A proline at the very end of the target chain marks this binding site, resting against residues from both the VH and VL chains of an antibody Fv. The target is a YlxR domain-containing protein from Actinomycetes, or possibly one domain of it.

Target sequence: MSGRTHARACPERTCVGCRERAAKSELLRIVADGDACVPDPRGTLPGRGAYVHPASVCLDLAVRRRAFPRAFKAKGPFDPAAVQRFVERVTP

Starting design: VH: EVQLVQSGAEVKKPGSSVKVSCKASGYTFTSHPISWVRQAPGQGLEWMGVINPKNGKTNYAQKFQGRVTITADESTSTAYMELSSLRSEDTAVYYCARNRVPSGSQFDYWGQGTLVTVSS VL: NFMLTQPHSVSESPGKTVTISCTRSSGSSGDIVVQWYQQRPGSAPTTVIYENNKRPSGVPDRFSGSIDSSSNSASLTISGLKTEDEADYYCQSRDWLEVVWVFGGGTKLTVL

Predicted starting complex, target first:
Amino acid sequence: MSGRTHARACPERTCVGCRERAAKSELLRIVADGDACVPDPRGTLPGRGAYVHPASVCLDLAVRRRAFPRAFKAKGPFDPAAVQRFVERVTP
Amino acid sequence: EVQLVQSGAEVKKPGSSVKVSCKASGYTFTSHPISWVRQAPGQGLEWMGVINPKNGKTNYAQKFQGRVTITADESTSTAYMELSSLRSEDTAVYYCARNRVPSGSQFDYWGQGTLVTVSS
Amino acid sequence: NFMLTQPHSVSESPGKTVTISCTRSSGSSGDIVVQWYQQRPGSAPTTVIYENNKRPSGVPDRFSGSIDSSSNSASLTISGLKTEDEADYYCQSRDWLEVVWVFGGGTKLTVL
Repeated sequence: MSGRTHARACPERTCVGCRERAAKSELLRIVADGDACVPDPRGTLPGRGAYVHPASVCLDLAVRRRAFPRAFKAKGPFDPAAVQRFVERVTP
Repeated sequence: EVQLVQSGAEVKKPGSSVKVSCKASGYTFTSHPISWVRQAPGQGLEWMGVINPKNGKTNYAQKFQGRVTITADESTSTAYMELSSLRSEDTAVYYCARNRVPSGSQFDYWGQGTLVTVSS
Repeated sequence: NFMLTQPHSVSESPGKTVTISCTRSSGSSGDIVVQWYQQRPGSAPTTVIYENNKRPSGVPDRFSGSIDSSSNSASLTISGLKTEDEADYYCQSRDWLEVVWVFGGGTKLTVL
């Protein structure tokens, strides 16, 4: 049982890009704002969220797999540009 | 097997600069950032800065901003840390450490450390 | 940026259990996420716990980690203590928005 997480002890989410589970605080929450994706690093914005590693590879996978329309339960496409810029700012 | 092999120990005078190298092997060099972490004698670990070799982007701890320069040479799979205007309090073991991914918090592999002694 | 506070030292007998705490200073956002590193004298650090409670391959299952988001803290627990566990232990986290990595002050574990 070693290596398993408890929801109470360590909340986890699935990255919608690479499909791996990670601690919620290691992932960027993304919400819809109109036809765009908006980064929600504080986790305070209303609406359905998708979680993604703050890395271009995971963001690109999420776009290719159409993960944002699925997570938001809305027809796309959703413009990822604001999230792309945010990821570039906060990752080396 | 992932390895980070650092350059050898150095003795420096105050006011000079030091440049420590960290040669990476066993993985795709551009896929993982490299951080530099120092440890003064008898003290704890102190993060100095990071480079992503894929794009050359750096970020430094505020304490070292203006004195530290971290670079990477993709052709030799080697990262460098240069610290200028050395003082005696810069005497420490300097480690390179691989960031597991740019998006994460973990350092998964460490170099052997390089002792830099600053004395007159 | 935040600070991570650890006890300076802990000690316990072989076969017993020890817990090392790591508390993040107030004003930080989000749940705490920590890594734990073991450092033996004269050696580089090595990971014993990552992402709060995950063990790298080769780390014994007597090493475990947990968090308490209400107290903004993490814990490393070592059960069945062995003399080989005597080392310095560091917690570490990332300040996500400032793009910096922060270490705790370190804890010396003595196995008597």

Every structure and outcome here reflects a computer model's picture of the interface, with nothing measured at the bench. Each variant adds a mutation to the baseline, the best design so far. Antibody residues are marked VH or VL, and all others belong to the target. Numbering runs sequentially along each chain and follows no antibody scheme.

## Variant 1: VL R94K

Q: VL Arg94, in CDR-L3, hydrogen-bonds to the backbone of target Val90. What happens with lysine in its place?

A: Predicted binding is about the same, and the baseline stays. Lysine finds no steady partner, but VL Trp96 gains a bond to the Ser25 backbone and other packing rearranges. The original bond may be dispensable, or these shifts may offset its loss.

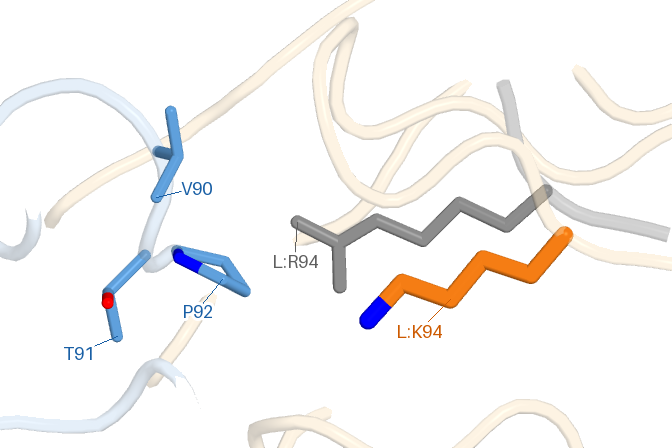
VL R94K is shown with target Val90, Thr91 and Pro92, with the old side chain gray, the new one orange and the target residues blue. Dashes in these pictures mark polar contacts in a single prediction; the description keeps to bonds found in a majority of the models.

## Variant 2: VH S103N

Q: VH Ser103, in CDR-H3, lies against target Pro54 and Ala55. How does asparagine compare?

A: It is predicted to strengthen binding, and this variant becomes the baseline. Asparagine still touches Pro54 and hydrogen-bonds to Thr91 and the backbones of Pro54 and Val90, while VL Arg94 releases Val90. The longer amide probably reaches polar partners that serine cannot.

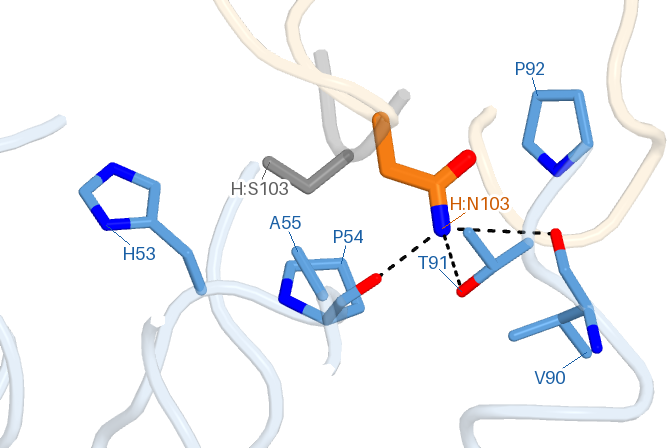
VH S103N appears with target Pro54, Ala55, Val90 and Thr91.

## Variant 3: VL W96R

Q: VL Trp96, in CDR-L3, contacts target Glu26, Leu28, Pro54, Phe86 and Val90 and bonds to the Ser25 backbone. What does arginine do here?

A: It is predicted to weaken binding greatly. The Ser25 bond survives, but the packing disappears, the pose shifts and VH Asn103 loses its bond to Val90. A flexible, charged side chain seems unable to replace a broad aromatic ring on this largely hydrophobic patch.

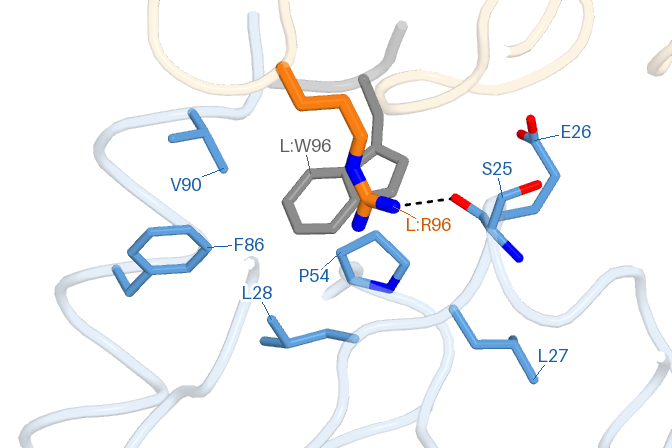
VL W96R is drawn with target Ser25, Glu26, Leu28, Pro54, Phe86 and Val90.

## Variant 4: VH S105D

Q: VH Ser105, in CDR-H3, hydrogen-bonds to target Glu26. What is the effect of aspartate?

A: The predicted effect is negative. A carboxylate now sits near the like-charged Glu26, VL Trp96 loses contact with that glutamate, and VH Asn103 loses its bond to Thr91. Trading a hydrogen bond for repulsion is the likely cost.

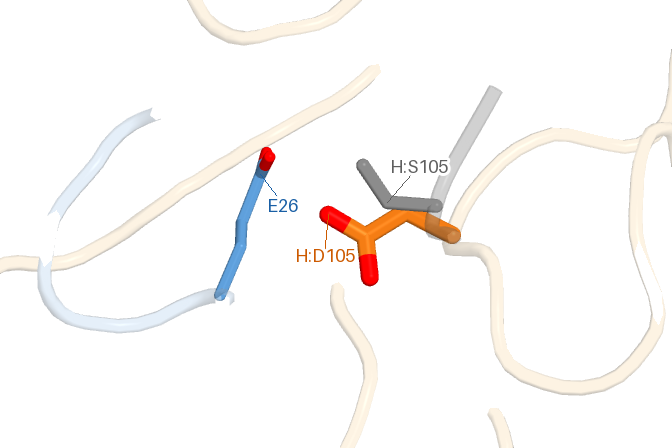
VH S105D is shown beside target Glu26.

## Variant 5: VH S105T

Q: Threonine has a hydroxyl, like the one VH Ser105 offers target Glu26, plus a methyl group. How does it fare at this position?

A: It underperforms severely in silico. The model cannot place the complex reliably, so there are no contacts to explain the result. One possibility is that this spot needs serine's small size as well as its hydroxyl.

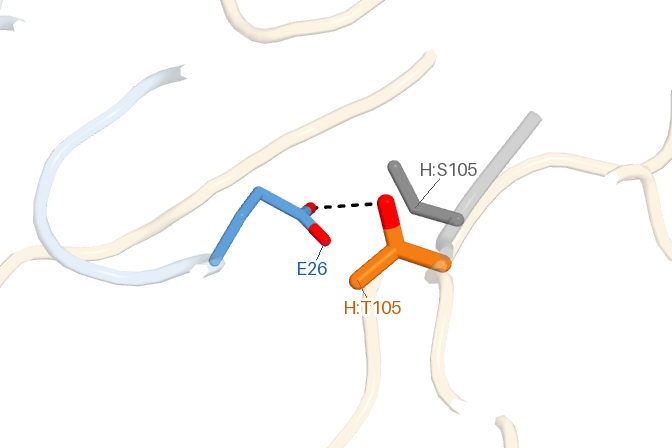
VH S105T is shown beside target Glu26.

## Variant 6: VL G30L

Q: VL Gly30, in CDR-L1, only grazes target Ser25. What comes of adding a leucine side chain?

A: Predicted binding is essentially unchanged, and glycine stays. Leucine merely brushes Ser25 and Pro41, probably burying too little surface to matter. New hydrogen bonds elsewhere, to Ala23 and Glu26, bring no evident benefit.

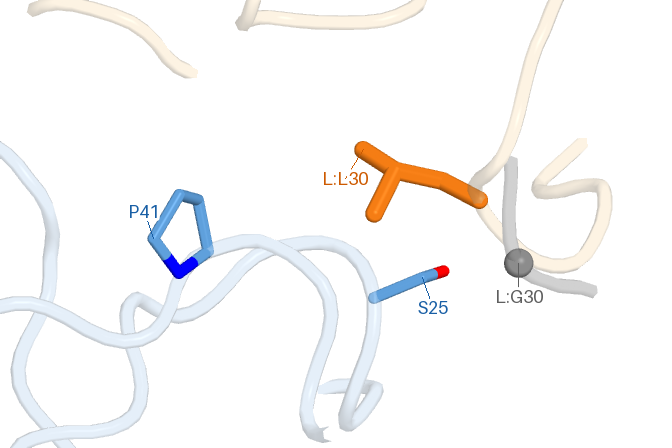
VL G30L appears with target Ser25 and Pro41.

## Variant 7: VH G104L

Q: VH Gly104, in CDR-H3, has no lasting contact with the target. What comes of leucine here?

A: It is predicted to boost binding greatly, and it joins VH S103N in the baseline. Leucine settles against Pro92, as does VH Pro33, while VH Pro102 meets His53 and Cys58. VH Asn103 leaves Pro54 and Val90 and now bonds to Glu26. The gain plausibly comes from enclosing the terminal proline together with repositioning the loop.

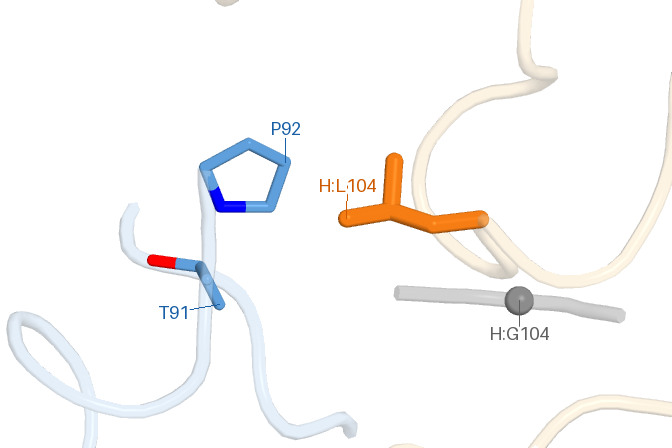
VH G104L is drawn with target Thr91 and Pro92.

## Variant 8: VL V99F

Q: VL Val99, in CDR-L3, rests against target Val90 and Pro92. How does the larger phenylalanine compare?

A: This variant is expected to be a weaker binder. The ring keeps valine's partners and adds Thr91, so the contacts alone do not explain the drop. Crowding near the target's tail is a possible cause.

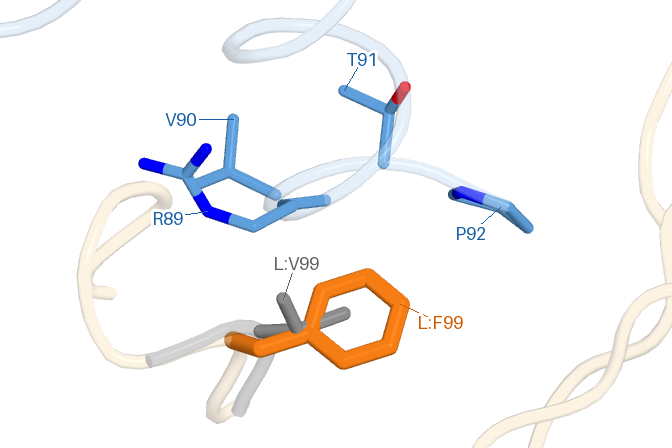
VL V99F is shown with target Arg89, Val90, Thr91 and Pro92.

## Variant 9: VH N103R

Q: In the current baseline, VH Asn103 of CDR-H3 hydrogen-bonds to target Glu26. What happens if it becomes arginine?

A: The predicted effect is neutral, so asparagine remains. Arginine instead forms a salt bridge with Glu20 and bonds to the Arg21 backbone. This looks like an even trade at a position where polar side chains longer than serine can find various partners.

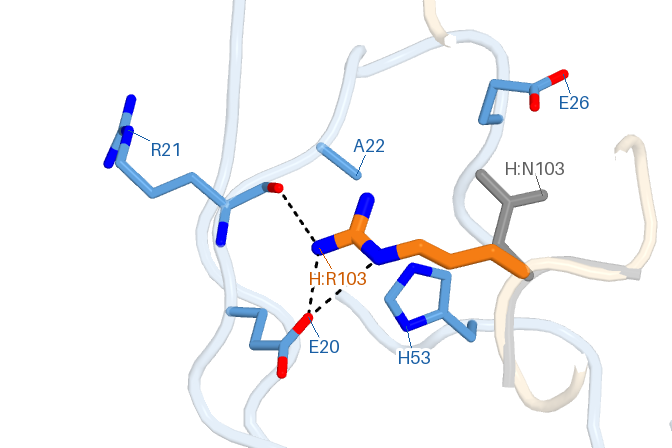
VH N103R appears with target Glu20, Arg21 and Glu26.

## Variant 10: VH P102D

Q: VH Pro102, in CDR-H3, sits against target His53 and Cys58. What does aspartate do in its place?

A: The mutation is predicted to diminish binding. Aspartate makes only faint contact with either residue. Proline's ring probably supplies a nonpolar surface, and perhaps a loop rigidity, that aspartate lacks.

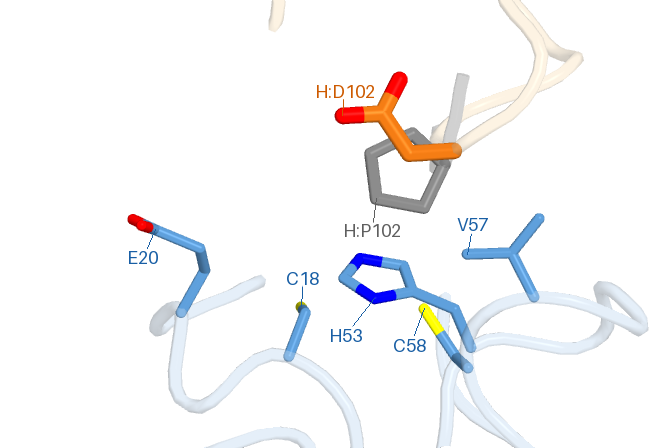
VH P102D is drawn with target Glu20, His53, Val57 and Cys58.

## Variant 11: VH K57R

Q: VH Lys57, in CDR-H2, bonds to the backbones of target Glu88 and Thr91 and leans on Pro92. How does arginine compare?

A: The two perform about equally in silico, and lysine is kept. Arginine retains the Glu88 backbone bond and adds a salt bridge to that residue, but gives up Thr91 and Pro92. The gains and losses appear to cancel.

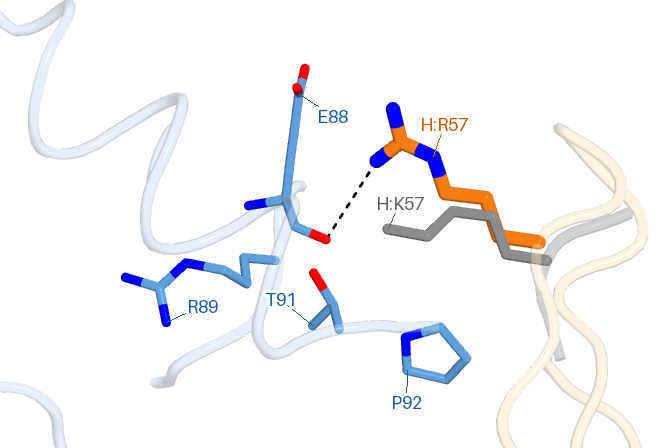
VH K57R is shown with target Glu88, Arg89, Thr91 and Pro92.

## Variant 12: VH P33A

Q: VH Pro33, in CDR-H1, touches target Pro92. What is the effect of alanine?

A: Binding is expected to stay about level, and the baseline holds. Alanine hardly reaches Pro92, suggesting that this contact matters little while other side chains surround the terminal proline.

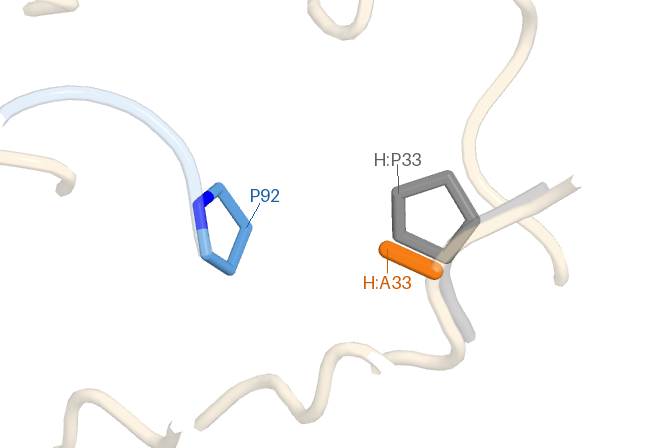
VH P33A appears beside target Pro92.

## Variant 13: VH P33Y

Q: What if VH Pro33, against target Pro92, becomes tyrosine instead?

A: Tyrosine is predicted to weaken binding. It contacts Thr91 and Pro92, and VH Asn55 gains a bond to the Pro92 backbone. However, VH Val50 loses Pro92, and VH Lys57 loses its bonds to Glu88 and Thr91. Since alanine is tolerated, the likely problem is bulk that disturbs the neighbors.

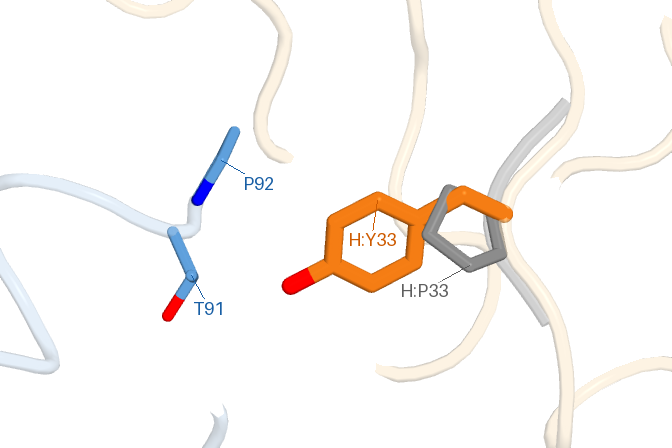
VH P33Y is drawn with target Thr91 and Pro92.

## Variant 14: VL N52I

Q: VL Asn52, in CDR-L2, makes only glancing contact with target Cys10 in the baseline. How does isoleucine fare?

A: No real change in binding is predicted, so the mutation is not carried forward. Isoleucine fits more closely against Cys10, but this extra nonpolar contact apparently adds little.

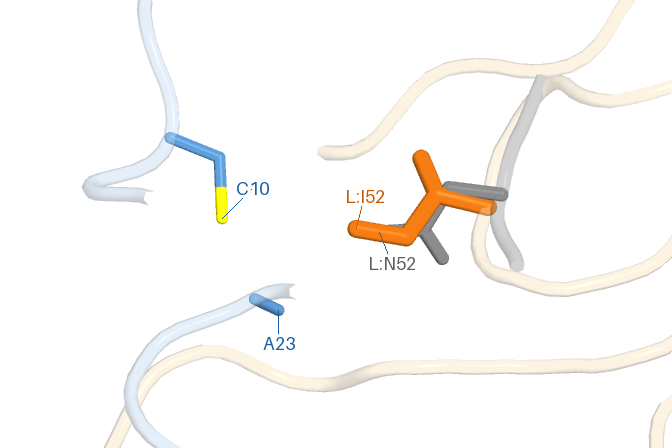
VL N52I is shown with target Cys10 and Ala23.

## Variant 15: VL V33Y

Q: VL Val33, in CDR-L1, lies against target Glu26. What happens with tyrosine there?

A: The variant underperforms the baseline in silico. Tyrosine touches Ala23 as well as Glu26, but VH Asn103 loses its hydrogen bond to Glu26. The large ring may upset the polar arrangement around that glutamate.

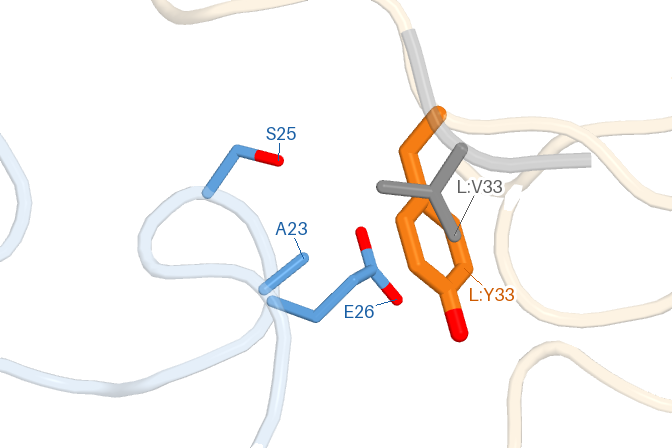
VL V33Y appears with target Ala23, Ser25 and Glu26.

## The resulting design

The best design overall carries VH S103N and VH G104L, with VL unchanged. Its interface is modelled with confidence, and it is expected to be a much stronger binder than the starting design.

Final design: VH: EVQLVQSGAEVKKPGSSVKVSCKASGYTFTSHPISWVRQAPGQGLEWMGVINPKNGKTNYAQKFQGRVTITADESTSTAYMELSSLRSEDTAVYYCARNRVPNLSQFDYWGQGTLVTVSS VL: NFMLTQPHSVSESPGKTVTISCTRSSGSSGDIVVQWYQQRPGSAPTTVIYENNKRPSGVPDRFSGSIDSSSNSASLTISGLKTEDEADYYCQSRDWLEVVWVFGGGTKLTVL

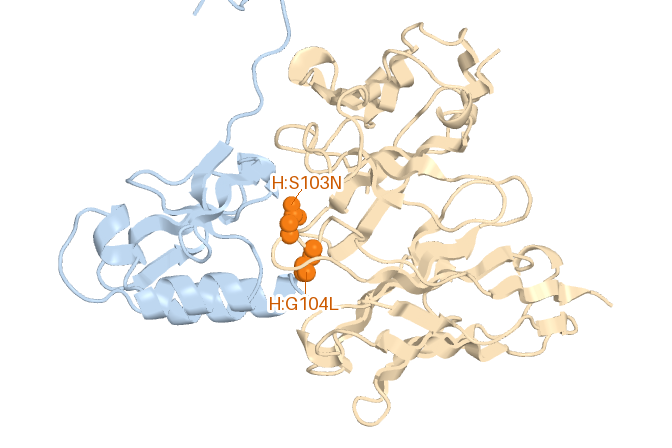
The whole final complex shows the target in pale blue and the binder in pale orange, with the side chains from VH S103N and VH G104L as orange spheres.

## What this target wants

The predictions favor a close, mostly nonpolar enclosure for target Pro92. Leucine at VH 104 brings the largest predicted gain, joining VH Pro33, VH Val50 and VL Val99 around that proline, while VH Asn52 and VH Lys57 hydrogen-bond to the tail's backbone. They also favor a broad aromatic side chain, VL Trp96, over target Leu28, Pro54, Phe86 and Val90, and a compact nonpolar one, VH Pro102, against His53 and Cys58.

Around target Glu26, the preference is for hydrogen-bond donors: serine specifically at VH 105, and a longer polar residue at VH 103, where asparagine reaches Glu26 and arginine does about as well by turning to Glu20.

The predictions argue against arginine at VL 96, aspartate at VH 102 or VH 105, and even the modest step to threonine at VH 105. They also disfavor large aromatic rings at VH 33, VL 33 and VL 99, each of which touches more of the target yet lowers predicted binding.